The target was TsaE from Deferribacter, possibly a single domain of it; in bacteria, TsaE is an ATPase that helps make the tRNA modification threonylcarbamoyladenosine.

Target sequence: MFTEGLIKLKHISNSINDTEKIAEQFANNLKGSEIILLEGDLGAGKTFFVKSVAKSIGCSDVITSPTFTLMQTYSGGEFTIFHFDLYRIKNFIELENFGFFEYLEEDGIKFVEWAERVNLESMLDNYIKINIEKTGEFSRVIEIFYKKGE

The site lay mostly on a helical stretch running from Phe92 to Glu105, joined by Ser122, Met123 and the loop residues around Asp125. It mixed two characters. Phe92, Ile93, Phe101 and Met123 offered greasy surface, while Glu96, Glu102, Glu105, Asp125 and Glu150 made the surroundings acidic.

The binder was a 66-residue minibinder that met this site with a loop, its second helix and its third helix.

Starting design: MSDIEKVLEVYLAKAEEIFEKGGIKNRGEFNALHKAVKNDPSLTEEEAQEVFNRLMKRLLRRILRR

Folding the sequences together gives this model.
Amino acid sequence: MFTEGLIKLKHISNSINDTEKIAEQFANNLKGSEIILLEGDLGAGKTFFVKSVAKSIGCSDVITSPTFTLMQTYSGGEFTIFHFDLYRIKNFIELENFGFFEYLEEDGIKFVEWAERVNLESMLDNYIKINIEKTGEFSRVIEIFYKKGE
Amino acid sequence: MSDIEKVLEVYLAKAEEIFEKGGIKNRGEFNALHKAVKNDPSLTEEEAQEVFNRLMKRLLRRILRR
């Protein structure tokens, strides 16, 4: 079962500032090679969470890839962040041709939105999963699951 | 061994050969392998997806090992 072997942390956010604090607390435990799967509906705040983590670790530069417009790189901080949004990916071949798996091999933190489009979770032994559920206009429930398969 | 397990064993061997030649950078050969799985006439669509998932799991274990 996917929930077996997961360490779960639950946070309640009542404001943008609460969400930034949660992202900062999360970032304090990063080691620099994590693969982080982001779940939640459109408008839940996934991209804001990534930007908050990037800010927390000192990233100052954002580079949008001209060849894979669904990827942004945050640099200048303690770690590089590769931020992928797979919402529009049609199939795994397209993802492979972009070099996605080469990016997964590189040093740096990988945030992947809409990873379920390609069933990525089932292919990983180790990952972090973050679910962001909108519970009100300014409120969220943020659940963080740590998966270690070894 | 089930039919899907026999098919998987064949594709795993092919994936290992491709990886040994050029690692994950060997995109064209991995593309061809993954297309071969998707279009394998001996597999249902569900079986092809399962074989593909298990192949990718092995590949990711290789490239993410520490």

In the starting design, binder residues Phe52, Met56 and Leu60 covered the target's Phe92, Phe101 and Met123. The binder's Arg27 formed a salt bridge with the target's Glu102, and its Arg61 formed one with Asp125. Every structure here was modelled and every outcome computed from those models; nothing was measured in a laboratory.

## Mutant 1: R27K + K57R + L60F + R66V

Three of these edits fell on contact residues. Arg27, on helix 2, hydrogen-bonded to the backbone of the target's Asn97 and paired with Glu102. On helix 3, Lys57 lay against Met123, and Leu60 against Phe101 and Met123. Arg66, at the C-terminal end, had no steady contact with the target.

The mutant scored far below the starting design, which remained the incumbent. The model could not place it on the site with confidence, so there were no new contacts to read. Phenylalanine is bulkier than leucine, and crowding at position 60 may have contributed, but four edits moved together and none could be singled out.

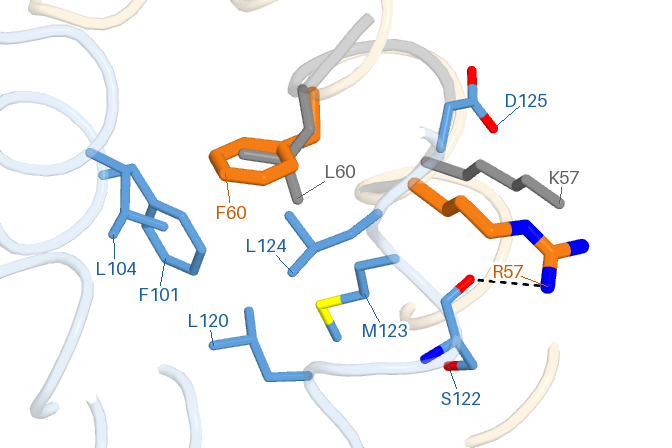
Close-up of L60F and K57R near the target's Phe101, Met123 and Asp125, with the old side chains in gray, the new ones in orange and the target's residues in blue. Throughout, dashed lines are the polar contacts of just the one model drawn; only those that persist from model to model count as bonds in the text.

## Mutant 2: K57F + R66H

This mutant returned to Lys57, which rested on the target's Met123, and to Arg66, which still touched nothing steadily. The first edit put an aromatic ring in place of a flexible, positively charged chain.

It was predicted to bind much more weakly, and the incumbent stood. Again the model gave no dependable placement. The lost positive charge may have mattered on so acidic a surface, though the contacts could not confirm it.

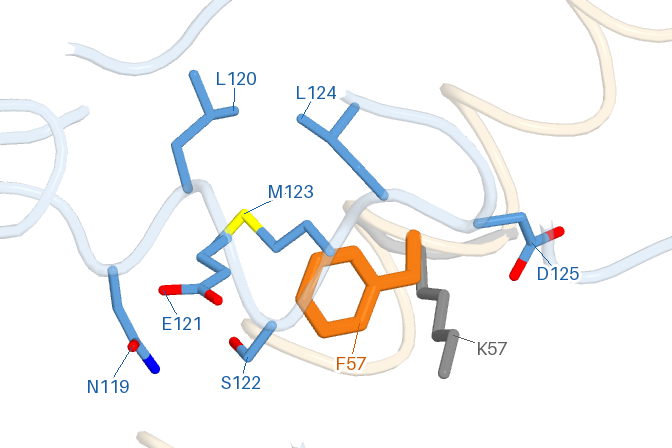
K57F laid onto the earlier design's pose, near the target's Met123, Leu124 and Asp125.

## Mutant 3: N31I + H34Y

Both edits sat on helix 2, facing the target's helix. Asn31 hydrogen-bonded to the target's Asn97, and His34 to its Glu96. The edits gave up both polar side chains, one for a greasy residue and one for a large aromatic.

The mutant was predicted to bind more tightly than the starting design and became the incumbent. Ile31 now lay against the target's Ile93 and Glu96, and Tyr34 against Phe92 and Ile93. Elsewhere, the binder's Arg27 gained contact with Glu96, and its Asn53 with Ser122. The likely reason is that greasy and aromatic side chains suited the exposed Phe92 and Ile93 better than the two hydrogen bonds had, although the edits were not tested apart.

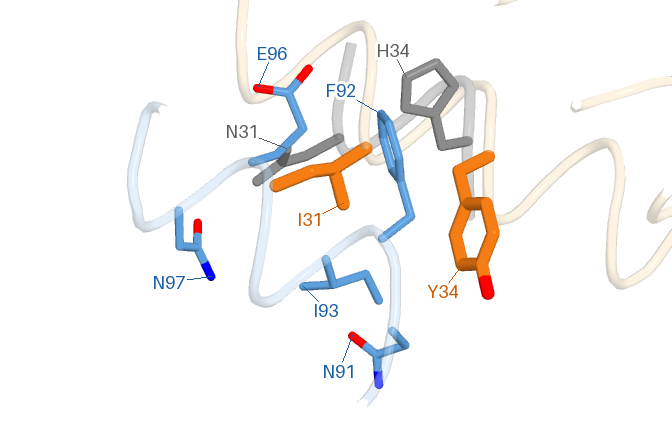
Close-up of N31I and H34Y beside the target's Phe92, Ile93, Glu96 and Asn97.

## Mutant 4: V7I + I24L + F30Y + I63A

Val7, on helix 1, had no steady target contact. The loop residue Ile24 touched the target's Phe101 and Glu102, Phe30 on helix 2 lay against Phe92, and Ile63 on helix 3 met Glu105.

This mutant scored above the incumbent and replaced it. The contacts shifted only modestly: Leu24 kept Phe101 but met Glu105 instead of Glu102, while Tyr30 and Ala63 held the contacts of the residues they replaced. The binder's Leu64 moved from the target's Ile35 to Glu105. These changes did not clearly explain the gain, and it could not be divided among the four edits.

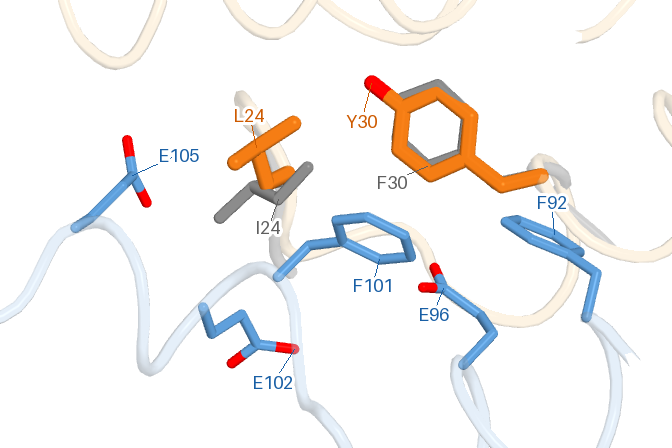
Close-up of I24L and F30Y near the target's Phe92, Phe101 and Glu105.

## Mutant 5: L8F + N53A

Leu8, on helix 1, touched nothing on the target. Asn53, on helix 3, lay against the target's Ser122, and the edit trimmed it to a small, nonpolar alanine.

The pair was predicted to strengthen binding, and the mutant became the incumbent. Ala53 still met Ser122, and Phe8 still had no steady contact. The one gain was a salt bridge between the binder's Arg61 and the target's Glu150, in addition to the one with Asp125. That extra pairing of opposite charges may have helped, but neither edit was isolated as its cause.

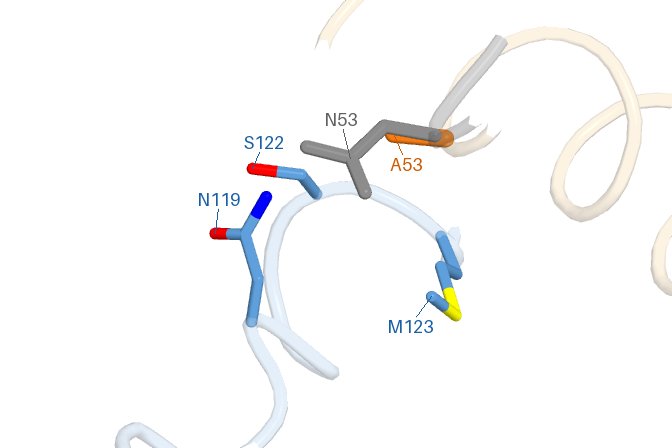
Close-up of N53A beside the target's Asn119, Ser122 and Met123.

## Mutant 6: L24I + K25M

Here two neighboring loop residues changed. Leu24 touched the target's Phe101 and Glu105, and Lys25 lay against Glu102. The first edit restored the residue of the starting design; the second removed a positive charge.

The mutant scored far below the incumbent, which was kept, and its position on the target could not be modelled reliably. Because isoleucine had been accommodated at position 24 in the starting design, the loss of Lys25's charge beside acidic Glu102 is the more plausible reason, though not an established one.

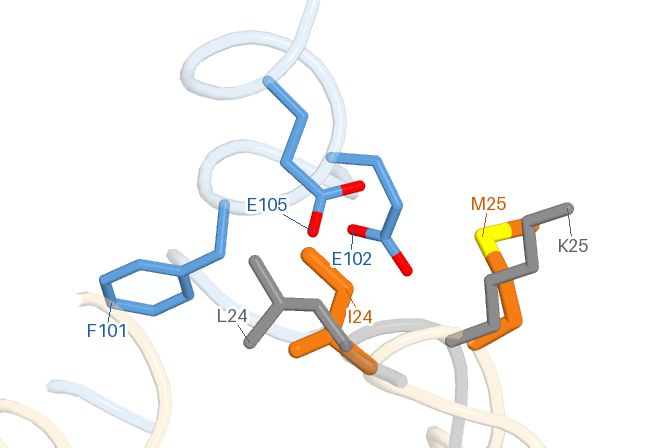
Close-up of L24I and K25M near the target's Phe101, Glu102 and Glu105.

## Mutant 7: K25R + R27S + A53G + K57L

Four contact residues changed at once. Lys25 touched the target's Glu102. Arg27 touched Glu96, hydrogen-bonded to the backbone of Asn97 and formed the salt bridge with Glu102. Ala53 met Ser122, and Lys57 met Met123 and Asp125.

Binding was predicted to be much weaker, so the incumbent held its place. No trustworthy interface emerged from the model. Serine is short and uncharged, so it could not have kept Arg27's salt bridge; that loss probably hurt, but the other three edits may have shared in the result.

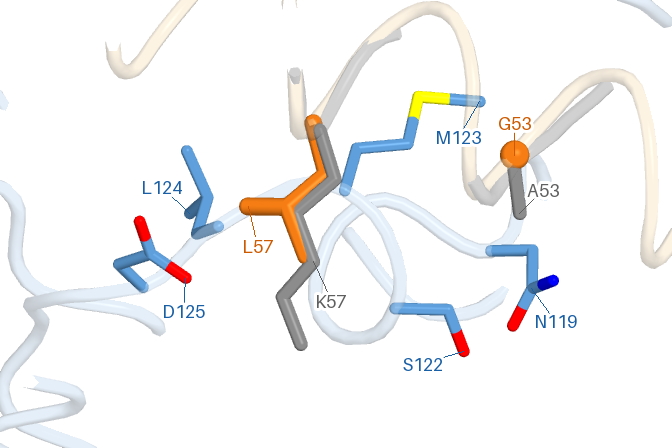
K57L and A53G laid onto the earlier design's pose, near the target's Ser122, Met123 and Asp125.

## Mutant 8: L24A + R27M

Leu24, against the target's Phe101 and Glu105, was cut back to alanine. Arg27, with its contacts to Glu96, Asn97 and Glu102, became methionine, which is long but uncharged.

The result was a large predicted loss, and the incumbent was unchanged. The model again left the binder's placement uncertain. Methionine could not replace the salt bridge to Glu102, which may explain part of the drop; the smaller Ala24 could not be ruled out.

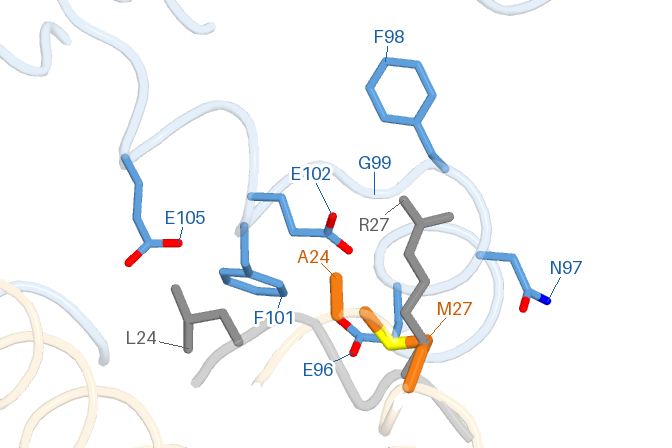
R27M and L24A laid onto the earlier design's pose, near the target's Glu96, Asn97, Phe101 and Glu102.

## Mutant 9: I31N + V51I

The first edit restored the original asparagine at position 31, where Ile31 lay against the target's Ile93 and Glu96. The second changed Val51, a helix 3 residue with no steady target contact.

This mutant was predicted to bind more weakly than the incumbent, which stayed in place, but the drop was smaller than a collapse of the interface. Asn31 kept contact with Ile93 and Glu96 and regained a hydrogen bond to Asn97. That bond evidently did not make up the difference in the prediction, perhaps because a polar side chain suited Ile93 less well. V51I remained a possible contributor.

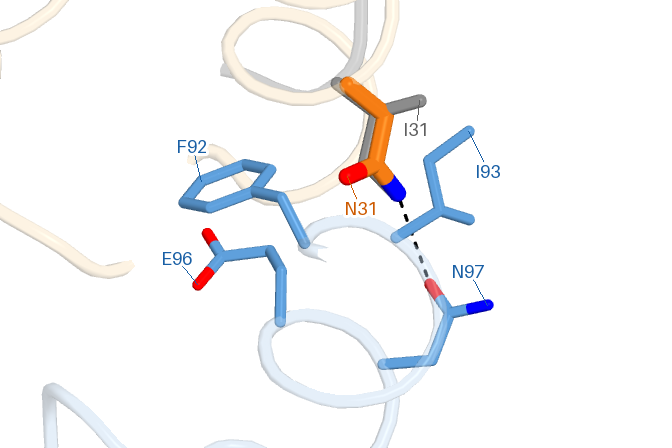
Close-up of I31N beside the target's Ile93, Glu96 and Asn97.

## Mutant 10: Y30R + L60Y

Tyr30 lay against the target's Phe92, and Leu60 against Phe101 and Met123. One edit exchanged an aromatic for a positive charge; the other exchanged a compact greasy residue for a larger aromatic.

The mutant scored far below the incumbent and was not carried forward. This time the contacts could be read. Arg30 formed a salt bridge with the target's Glu96 but no longer met Phe92, while Tyr60 kept Phe101 and Met123 and added Leu124. Around them, the binder's Leu24 and Met56 lost Phe101, and its Arg27 lost Glu96. The new charge pair apparently did not compensate for the lost greasy contacts, though the two edits could not be separated.

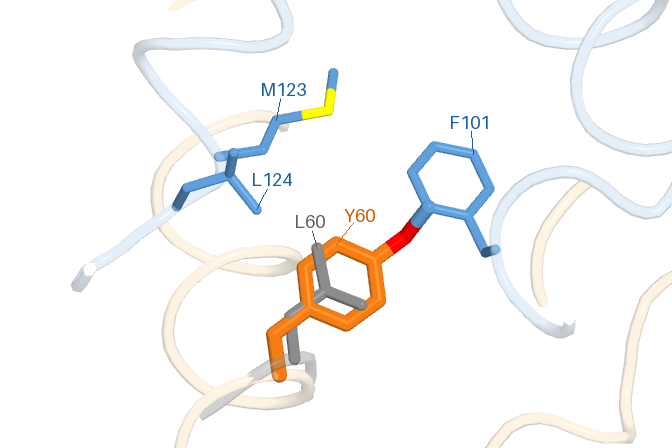
Close-up of L60Y near the target's Phe101, Met123 and Leu124.

## Mutant 11: L24F + I31F

Both edits placed phenylalanine where a smaller greasy residue had been. Leu24 touched the target's Phe101 and Glu105; Ile31 touched Ile93 and Glu96.

Predicted binding fell sharply, and the incumbent remained. The model did not settle on a credible arrangement. Both changes kept greasy character but added bulk, so crowding is a reasonable inference, at one position or both.

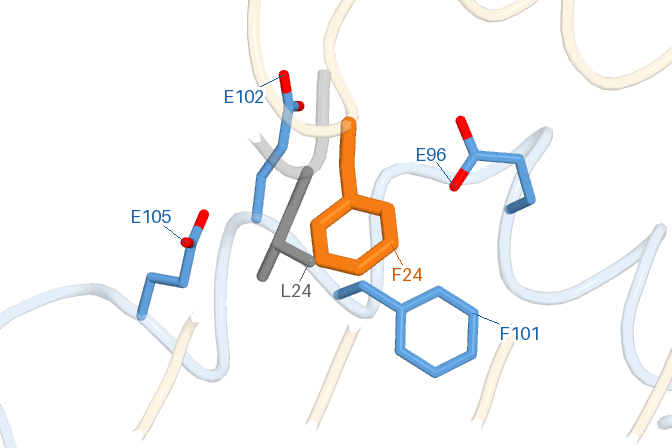
Close-up of L24F near the target's Glu96, Phe101, Glu102 and Glu105.

## Mutant 12: Y34E + K57V

Tyr34 lay against the target's Phe92 and Ile93, and Lys57 against Met123 and Asp125. The edits put a negative charge in the first place and a short, uncharged side chain in the second.

The mutant was predicted to bind far more weakly, leaving the incumbent as it was, and its interface could not be modelled with any assurance. Both edits made the binder less positive against an acidic site, which probably worked against it. Their separate effects stayed unknown.

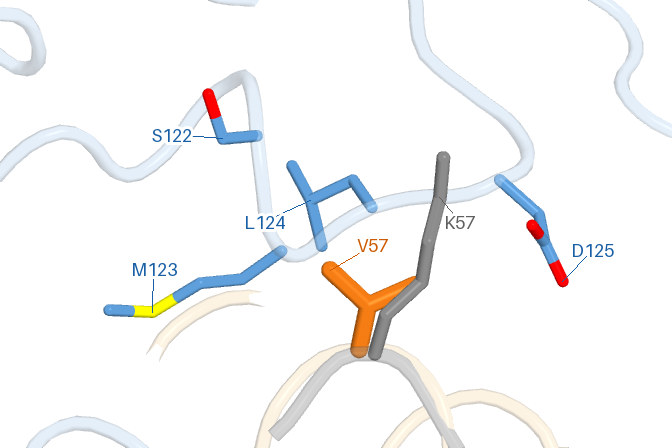
K57V laid onto the earlier design's pose, near the target's Ser122, Met123 and Asp125.

## Mutant 13: L24H + R27I

Leu24 again met the target's Phe101 and Glu105, and Arg27 again held Glu96, Asn97 and Glu102. Histidine brought polarity to the loop; isoleucine took the charge from helix 2.

The outcome was a score far below the incumbent's, so nothing carried forward. No reliable placement was found. Isoleucine could not form the salt bridge with Glu102, a likely but unisolated part of the loss.

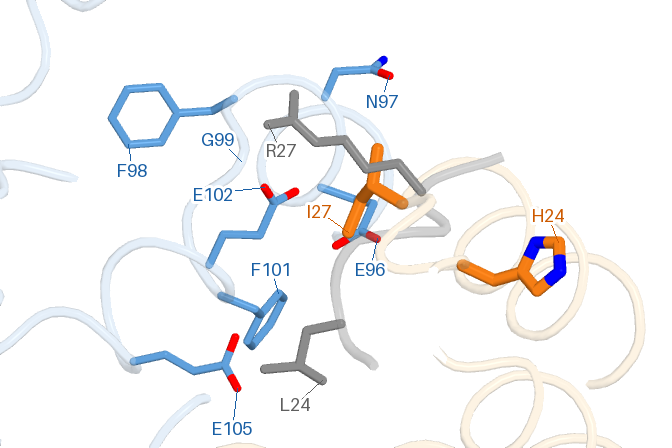
R27I and L24H laid onto the earlier design's pose, near the target's Glu96, Asn97, Phe101 and Glu102.

## Mutant 14: R27A + K57Y

This mutant removed two positive charges: Arg27, with its contacts to the target's Glu96, Asn97 and Glu102, and Lys57, which met Met123 and Asp125.

It was predicted to weaken binding greatly, and the incumbent survived. The modelled pose was too uncertain to interpret. Losing two positive charges opposite acidic residues is the simplest explanation, without showing which loss mattered more.

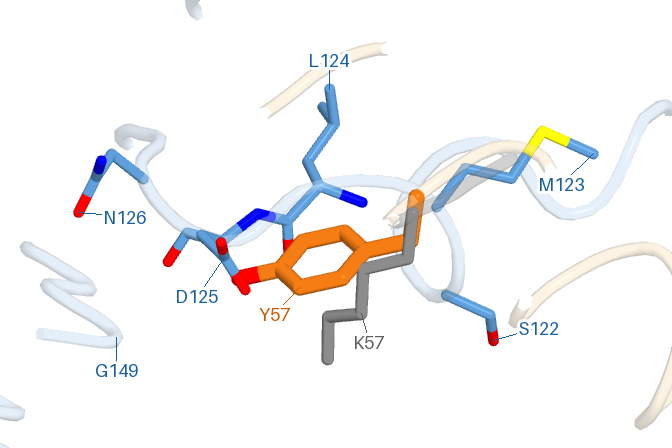
K57Y laid onto the earlier design's pose, near the target's Met123, Leu124 and Asp125.

## Mutant 15: K57N + L60F

Both edits lay on helix 3. Lys57 touched the target's Met123 and Asp125, and Leu60 touched Phe101 and Met123. Asparagine was shorter and uncharged; phenylalanine was larger than the leucine it replaced.

The mutant fell far below the incumbent, which was retained, and the model offered no firm pose. Bulk at position 60 may again have been a problem, but the change at Lys57 was an equally open possibility.

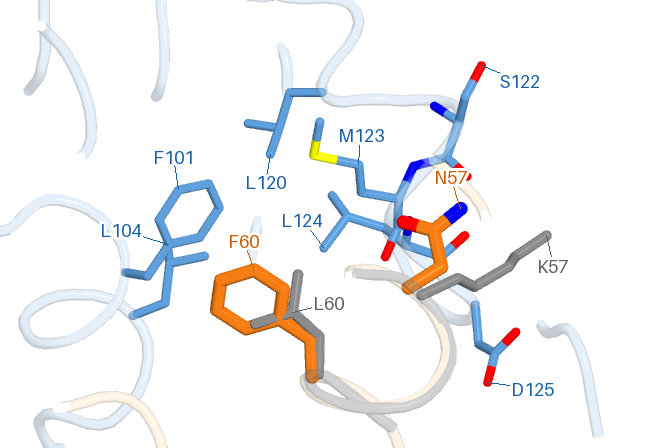
L60F and K57N laid onto the earlier design's pose, near the target's Phe101, Met123 and Asp125.

## Mutant 16: Y30L + F52M

Two aromatics became flexible or smaller greasy residues. Tyr30 lay against the target's Phe92, and Phe52 against Phe92 and Met123.

Binding was predicted to be much weaker, and the incumbent was kept. Leu30 lost Phe92 and made only slight contact with Glu96; Met52 kept Phe92 but lost Met123. The binder's Ile31 shifted from Ile93 to Asn97, Ala53 lost Ser122, and Arg27 exchanged Glu96 for Gly99 and additional contact with Glu102. The loss of aromatic surface against Phe92 probably contributed, though the edits were not separated.

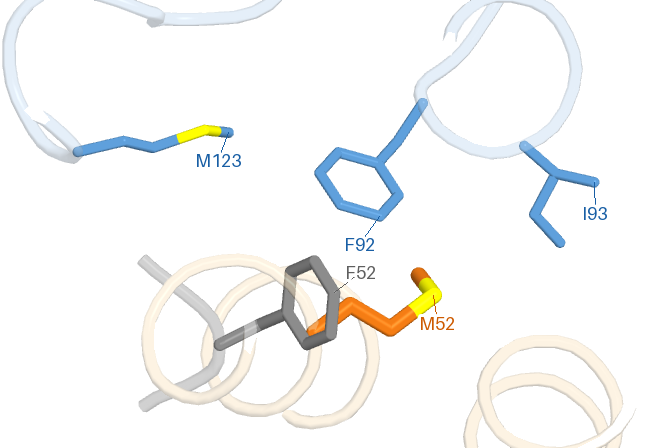
Close-up of F52M near the target's Phe92, Ile93 and Met123.

## The final design

The overall best was mutant 5, which carried the edits of mutants 3, 4 and 5 together. It was predicted to bind far more tightly than the starting design, with a confidently modelled interface.

Final design: MSDIEKIFEVYLAKAEEIFEKGGLKNRGEYIALYKAVKNDPSLTEEEAQEVFARLMKRLLRRALRR

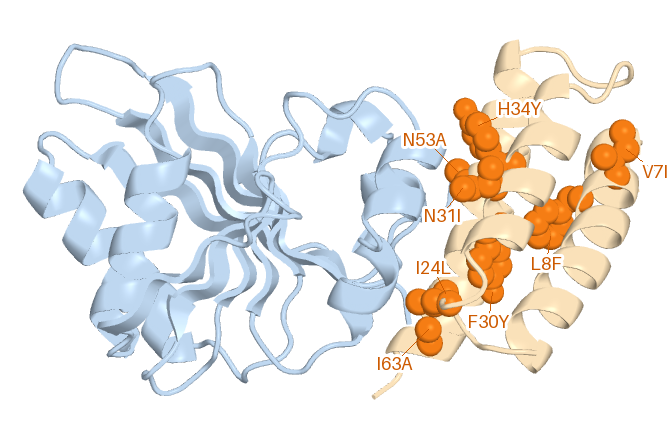
The whole final complex, with the target in pale blue, the binder in pale orange and the side chains that differ from the start shown as orange spheres.

## What this target wanted from a binder

The predictions favored greasy and aromatic side chains against the target's Phe92 and Ile93. Tyr30, Ile31, Tyr34 and Phe52 filled that role on the binder. Arginine or leucine at 30, glutamate at 34 and methionine at 52 all appeared in mutants that scored far lower. At 31, isoleucine was favored over asparagine, while phenylalanine came with a large loss; each comparison included another edit.

Around Phe101 and Met123, they favored Leu24, Met56 and Leu60. Larger aromatics at 60 never accompanied a gain, and alanine, histidine and phenylalanine at 24 did no better. Met56 was never varied, so its case rested on contacts alone. Small Ala53 and Ala63 were compatible with the best design.

The acidic rim called for positive charge. Arg27 faced Glu96 and Glu102, Lys25 faced Glu102, Lys57 lay near Asp125, and Arg61 paired with Asp125 and Glu150. Every replacement tried at 25, 27 or 57 belonged to a mutant that scored far lower. Those included charge-keeping swaps, so charge alone may not have been sufficient, but partner edits always clouded the verdict. Arg61 was never tested.

The predictions therefore favored keeping these positive residues, avoiding added negative charge and avoiding extra bulk at 24, 31 and 60. They also advised against trading a greasy contact for a lone polar one. Testing single edits at 27, 57 and 60 would have resolved the most doubt.